# Side chains at the interface of a minibinder and a WXG100 protein

The starting design is a 63-residue minibinder whose two helices lie along a largely nonpolar, helical face of its target, a WXG100 family type VII secretion target from Lachnospiraceae.

Target sequence: MLEKITDYEYAQIESAINGILGIRNNISQYILDSLFQSAESFNKNWKGEAETLFVGKLELLYNAISDTNTAAYNMAMSMSEQASEIYKKQNEK

Starting design: MSLKELVEEFREYVEEFVDDVDEELSKGDTSKEKIEELIEEIAKKVEKFKEKLEEVKEELEEI

In silico complex, binder last:
């Protein structure tokens, strides 16, 4: 079923997308920095093979979160583009 | 599912993901055991988020 988007619904969609982008920014500013600082603190206080494997796990998690952050951004952009196309077409006269 | 509903569902899921990760990080402890538990819990949340992204992508393509 093709959906029509009212002016109010379009504004709600844009608001939600802006919310996603703002939340995504928190991931890159706070979460990734916190993980890196935790790994650095642990590395300074402990040494050995177990520490090396543990820090490796932290780095893998850091990269996975970073990739997830990028994917959320791309999804938000795709949703915005699709909403704009639907809204534009239904308002052509 | 309408585009509006899908966008709002995804926003809520992203918000829940960040809140859950922030909660784990706020437990704050430098012990090896606690940091290892933190990594495991956050890794679980990341995997669930990746699964949700695929679901949302499929739903978006159907719209």
């Amino acid at each position: 079923m093709l959906e029509k988007i009212t002016d109010y619904e379009y504004a709600q969609i844009e608001s939600a997308i802006n919310g996603i982008l703002g939340i995504r920014n928190n991931i890159s500013q706070y979460i990734l920095d916190s993980l890196f600082q935790s790994a650095e603190s642990f590395n300074k206080n402990w040494k050995g093979e177990a520490e090396t494997l543990f820090v490796g796990k932290l780095e893998l998690l850091y990269n996975a979160i970073s990739d997830t952050n990028t994917a959320a951004y791309n999804m938000a952009m795709s949703m915005s583009e699709q909403a704009s196309e639907i809204y534009k077409k239904q308002n052509e006269k | 599912m309408s585009l509006k509903e899908l966008v709002e569902e995804f926003r809520e899921y992203v918000e829940e993901f960040v809140d859950d990760v922030d909660e784990e990080l706020s437990k704050g402890d430098t012990s090896k055991e606690k940091i290892e538990e933190l990594i495991e819990e956050i890794a679980k949340k990341v995997e669930k988020f990746k699964e949700k992204l695929e679901e949302v992508k499929e739903e978006l393509e159907e719209i």

Binder helix 1 follows the target from E9 to L35, and helix 2 runs back along it from F54 to Q82. Each candidate carries several swaps and is compared with the running best, initially the starting design. All structures and effects described here are predictions from models, and none has been checked by experiment.

## The nonpolar face and its borders

Introduced into the binder, I39→V, V46→W and L60→H give a predicted affinity that is severely compromised. Originally, I39 meets target F54 and L58, V46 meets target A64 and I65, and L60 rests against target S78, M79 and Q82. The candidate cannot be placed reliably, so its contacts are unknown. Tryptophan may crowd a valine-sized space, and histidine may be too polar to replace leucine.

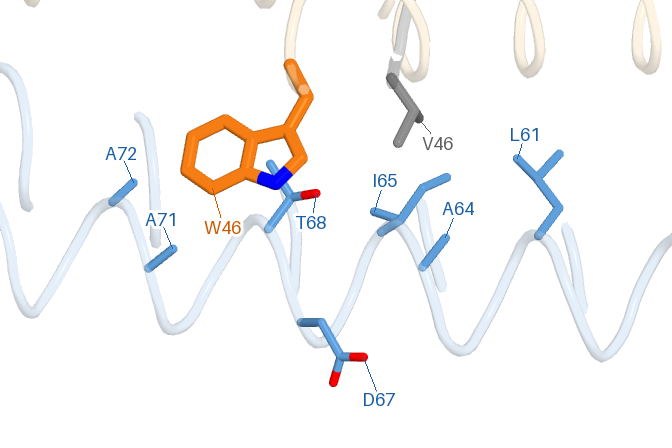
V46→W laid onto the earlier pose near target A64, I65 and T68, with the old side chain gray, the new one orange and target residues blue. Each close-up shows one of several predicted models, with close polar atoms joined by dashes; the description keeps to bonds found in a majority of the models.

Once K4→A, R11→F and K50→Y are introduced, the modelled interaction weakens. Binder K4 lies across target E9, Q12 and I13 and hydrogen-bonds to Q12, R11 covers target A16 and I20, and K50 only grazes target A64 and T68. Alanine would give up most of the lysine's reach, although the new arrangement is too uncertain to confirm this.

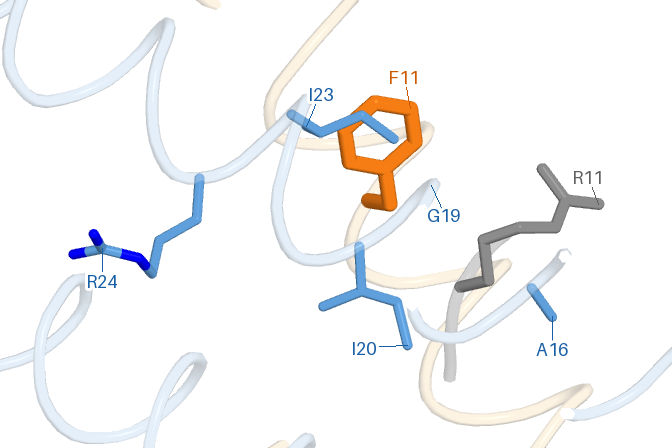
R11→F overlaid on the earlier pose, beside target A16, G19, I20 and I23.

In silico, F10→L, L25→V and I35→S should not appreciably alter affinity. L10 keeps target I20, M75 and M79 but loses A72, V25 keeps target S34 and L35 but loses I31, and S35 still meets target F42 and F54. Contacts come and go elsewhere, and gains such as binder L6 reaching target M79 may offset the smaller side chains. The starting design stays.

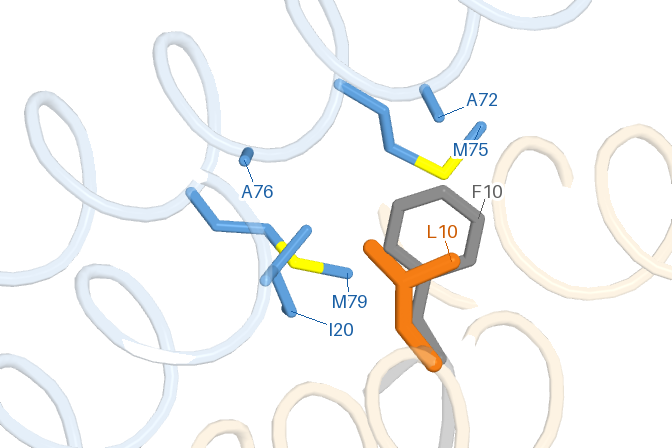
F10→L among target I20, A72, M75 and M79.

Setting K4→M, R11→L and I42→M against the running best, the predicted advantage in binding goes to the running best. Methionine cannot reproduce the lysine's hydrogen bond to target Q12, and at binder position 42 it replaces a branched contact with target L61 by a more flexible chain. With no dependable structure, the cause remains open.

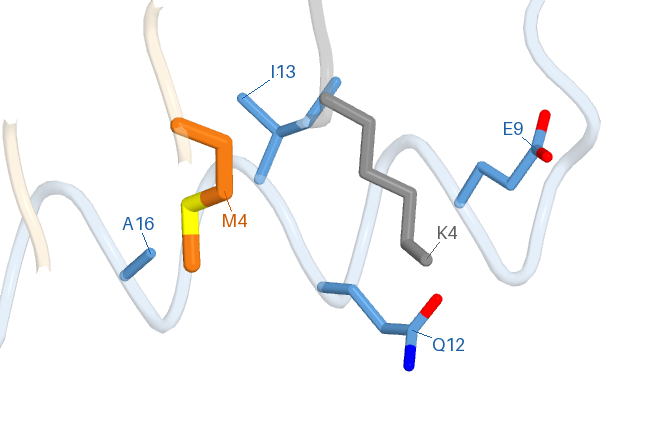
K4→M superimposed on the earlier pose, near target E9, Q12 and I13.

If we introduce R11→M, E36→R and L60→K, we can expect much looser binding. The original residues touch target A16 and I20, target F54, and the patch around target M79, respectively. No trustworthy pose emerges. Reversing the charge at binder position 36 may contribute, as may bringing a charged lysine to a place where leucine covers methionine.

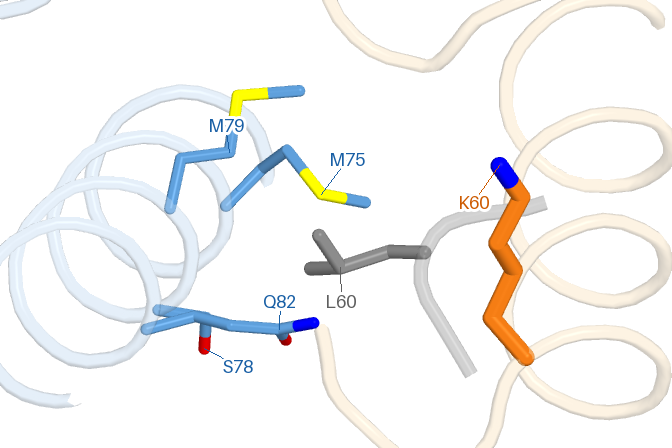
L60→K laid onto the earlier pose, facing target S78, M79 and Q82.

Built into the binder, L3→W, L53→H and V56→F give a lower computed affinity. Binder L3 sits against target Q82 and A83, L53 against target A71 and M75, and V56 against that same methionine. Rigid rings may fit these sites less well than aliphatic chains, but the candidate's placement is uncertain.

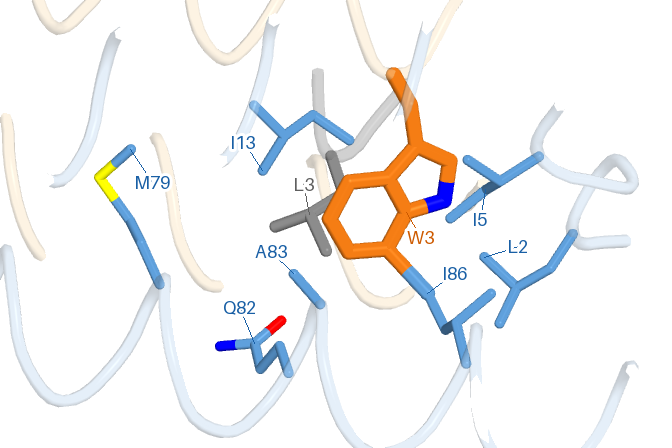
L3→W with target I13, M79, Q82, A83 and I86.

## Helix 1 and the target surface from E9 to I31

Once K4→L, R11→Y and I35→K are introduced, the predicted interaction strengthens greatly. L4 retains target E9, Q12 and I13 without the hydrogen bond. Y11 keeps target A16 and I20 and extends to G19 and I23, plausibly because glycine leaves room for a flat ring against the helix. K35 meets target F42 and F54 as isoleucine did.

The wider coverage by tyrosine is an attractive explanation, yet the similar phenylalanine appeared in a weaker candidate, so the hydroxyl or the accompanying swaps probably matter. All three swaps pass into the new running best.

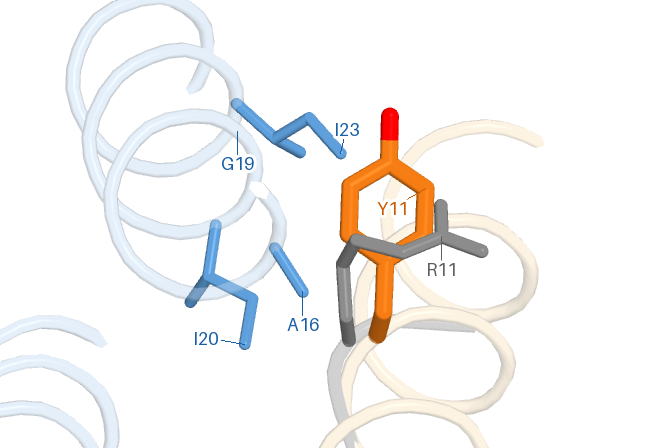
R11→Y beside target A16, G19, I20 and I23.

In silico, E8→K, F17→Y and V18→R should raise affinity for the target. Y17 preserves the ring's contact with target I27 and adds a hydrogen bond to target T68. R18 still lies along target I23 and I27 while hydrogen-bonding to N26. Both thus keep a nonpolar contact and reach a polar neighbour, which probably counts for more than K8 brushing target Q12. This candidate becomes the running best.

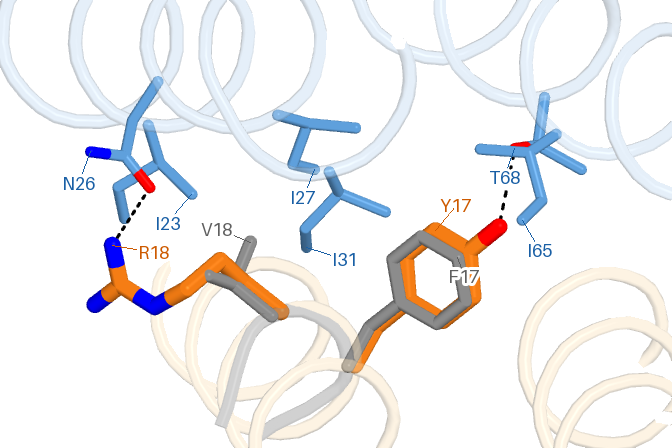
V18→R and F17→Y with target I23, N26, I27 and T68.

Comparing Y17→V, I42→V and K57→Y with the running best, predicted binding favors the running best by a wide margin. V17 loses target I27 and T68, hydrogen bond included. V42 still reaches target L61, and Y57 settles against target M75, which the lysine only skimmed. The lost tyrosine at position 17 is therefore the likeliest cause, though it is not tested alone.

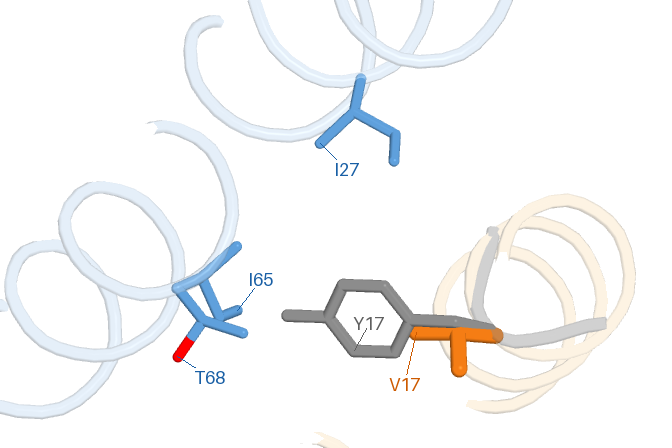
Y17→V near target I27, I65 and T68.

If we introduce V7→L, R18→V and V21→F, the prediction is much looser binding. Returning to valine removes the side chain that hydrogen-bonds to target N26. The other swaps enlarge valines that touch target M79 and I31, respectively, and may overfill those spaces. The modelled complex is too doubtful to separate these effects.

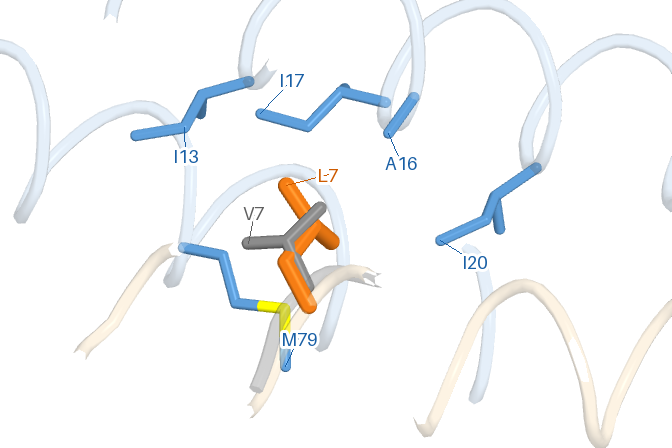
V7→L among target I13, A16, I17, I20 and M79.

## The two ends of the interface and the methionine patch

Placed in the binder, K8→D, L25→Q and K32→W give a sharply reduced predicted affinity. K8 has little contact to lose, but near the binder's turn L25 touches target I31 and K32 touches target W46. Polar glutamine may be a poor partner for isoleucine, or tryptophan may be too bulky. Neither idea can be checked without a credible pose.

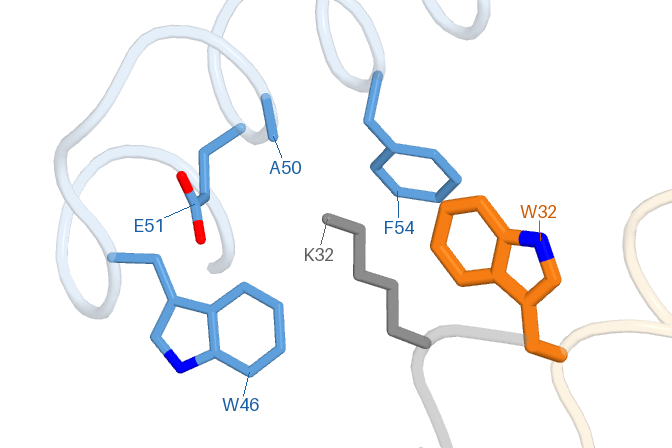
K32→W overlaid on the earlier pose, near target W46, A50, E51 and F54.

Once L4→Y, F49→N and L60→S are introduced, the computed interaction weakens greatly. Small polar residues replace the ring against target T68 and the leucine against target M79, while a larger side chain must fit beside target E9, Q12 and I13. Loss of nonpolar surface on helix 2 is a reasonable guess, although the new contacts are unresolved.

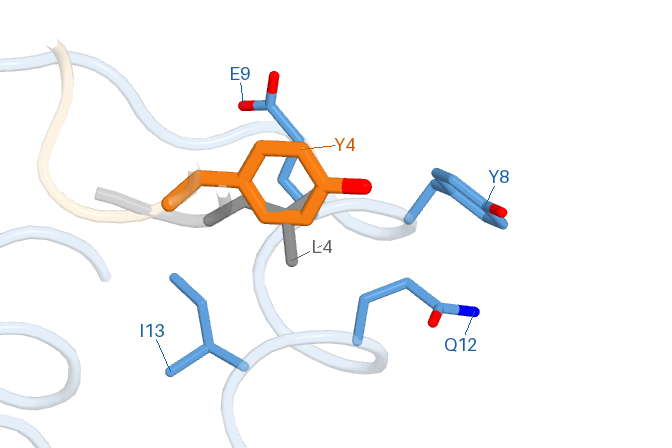
L4→Y beside target Y8, E9, Q12 and I13.

In silico, V7→I, F10→W and I39→V should leave affinity about where it is. I7 adds target I13 to its contact with M79. W10 holds target A72, M75 and M79 but gives up I20, and V39 holds target F54 and L61 but gives up L58. The swaps are not retained. Tolerance of V39 here suggests that the first candidate suffered mainly from its other swaps.

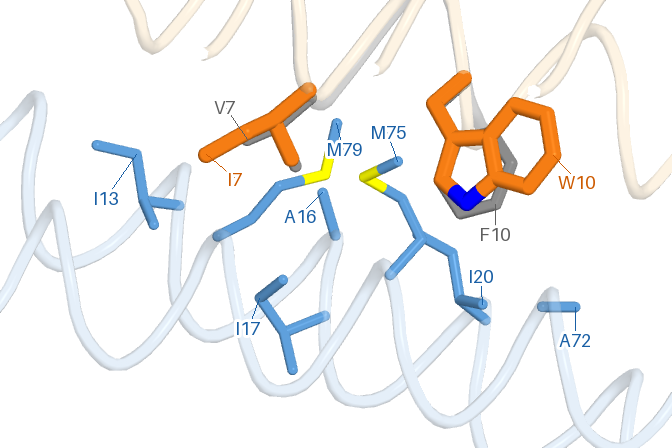
F10→W and V7→I with target I13, I20, A72, M75 and M79.

For K8→E, D29→S and K32→S versus the running best, predicted binding is roughly a tie. E8 has no lasting target contact, and neither residue at binder loop position 29 has one. S32 meets target F42 where lysine met W46, and binder E36 gains a salt bridge to target K57. The running best stays, and the harmless reversal at position 8 supports Y17 and R18 as the source of the earlier gain.

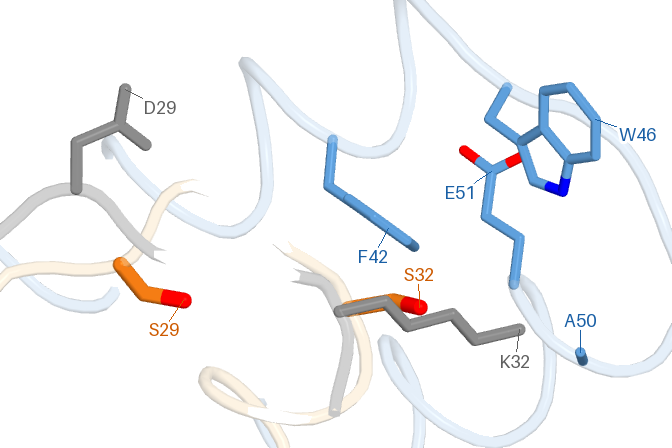
K32→S and D29→S with target F42, W46, A50 and E51.

If we introduce L6→Y, L25→D and L60→Y, we should see far looser binding in the model. Binder L6 and L60 both touch target M79, and tyrosines could crowd it. Aspartate would bring a charge beside target I31, where shedding water is costly. These remain inferences, since the candidate finds no convincing position on the target.

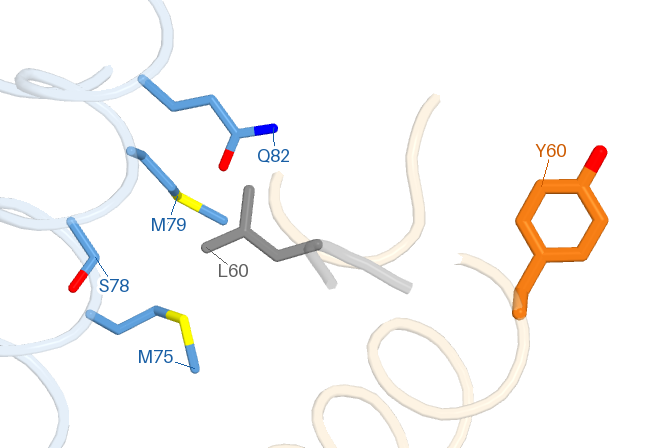
L60→Y superimposed on the earlier pose, near target M75, S78, M79 and Q82.

Introduced into the binder, L25→V, K34→G and K50→F give a predicted affinity that is essentially conserved. V25 trades target I31 for L35, and binder position 34 stays out of contact. F50 spreads from target T68 to D67 and A71, but losses elsewhere, including binder L6 against target M79, may cancel that gain. These swaps are not carried forward.

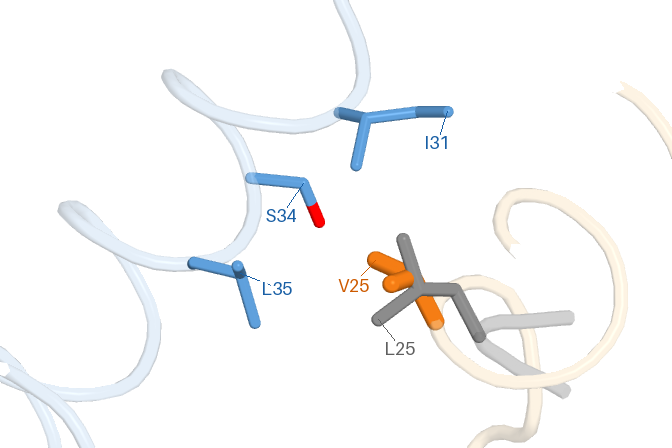
L25→V beside target I31, S34 and L35.

Once E36→W, L60→T and I63→A are introduced, the interaction is predicted to weaken severely. Binder E36 lies against target F54, whereas I63 only brushes target E3, Q82 and I86. The new geometry is unreliable, but threonine is shorter and more polar than leucine, and the result again points to binder L60 and its cover of target M79.

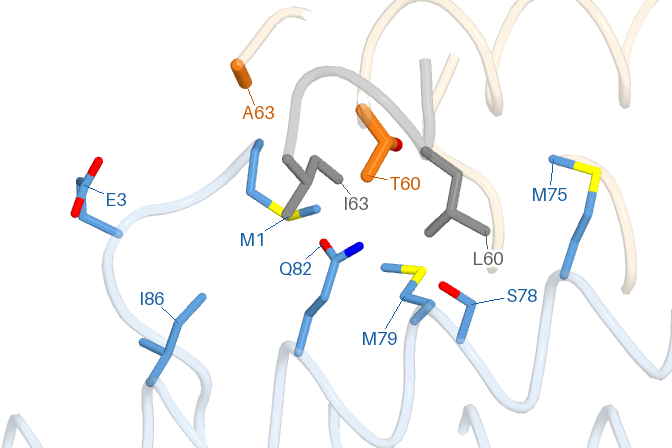
L60→T and I63→A with target E3, S78, M79, Q82 and I86.

In silico, V7→K, K8→S and L53→I should lower affinity greatly. Lysine puts a charge where valine meets target M79, and isoleucine changes the branching of the side chain against target A71. Binder position 8 is peripheral, so a buried charge at position 7 is a plausible cause, though no reliable structure confirms it.

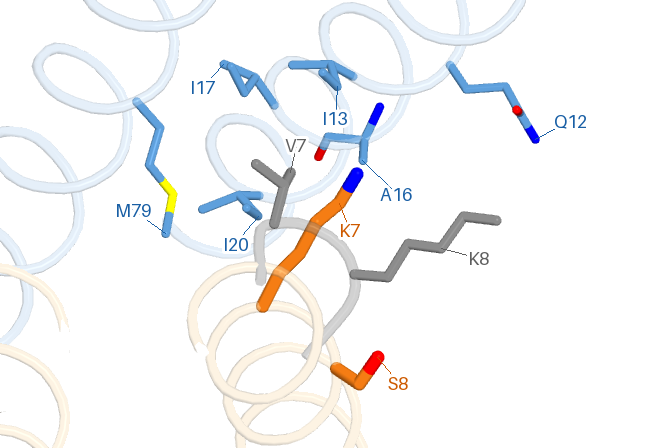
V7→K and K8→S laid onto the earlier pose, near target Q12, I13, I20 and M79.

## The whole interface

The best design overall carries K4→L, R11→Y and I35→K together with E8→K, F17→Y and V18→R. It is predicted to bind far better than the starting design, and its interface is modelled with confidence.

Final design: MSLLELVKEFYEYVEEYRDDVDEELSKGDTSKEKKEELIEEIAKKVEKFKEKLEEVKEELEEI

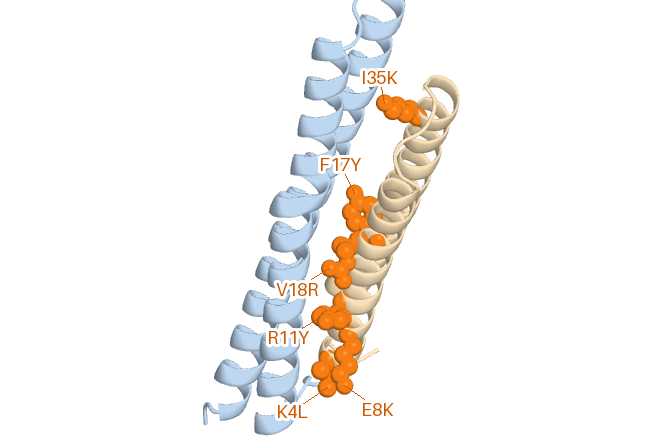
The final complex, with the target pale blue, the binder pale orange and the side chains that differ from the start as orange spheres.

The predictions favor a continuous nonpolar face edged by long or aromatic side chains with polar tips. On binder helix 1, that means leucine at 4 beside target I13, tyrosine at 11 over target G19 and I20, tyrosine at 17 reaching target T68, and arginine at 18 reaching target N26. On helix 2, binder I39, I42, V46 and F49 cover the target from F54 to T68, and L60 joins binder L6, V7 and F10 around target M79. Because the swaps come in groups, each single-position preference is an inference.

There appears to be room in the binder for valine or isoleucine at 7 and 39, leucine or an aromatic ring at 10, and leucine or valine at 25. Positions 8, 29, 34 and 35 also accept some change.

The predictions argue against charge at binder position 7, polar residues at 25, shortening Y17 or R18, and putting large rings in place of the valines at 21, 46 and 56. Most consistently, they favor keeping L60: every candidate that replaces it, whether with a small, charged or aromatic residue, is predicted to bind far more weakly.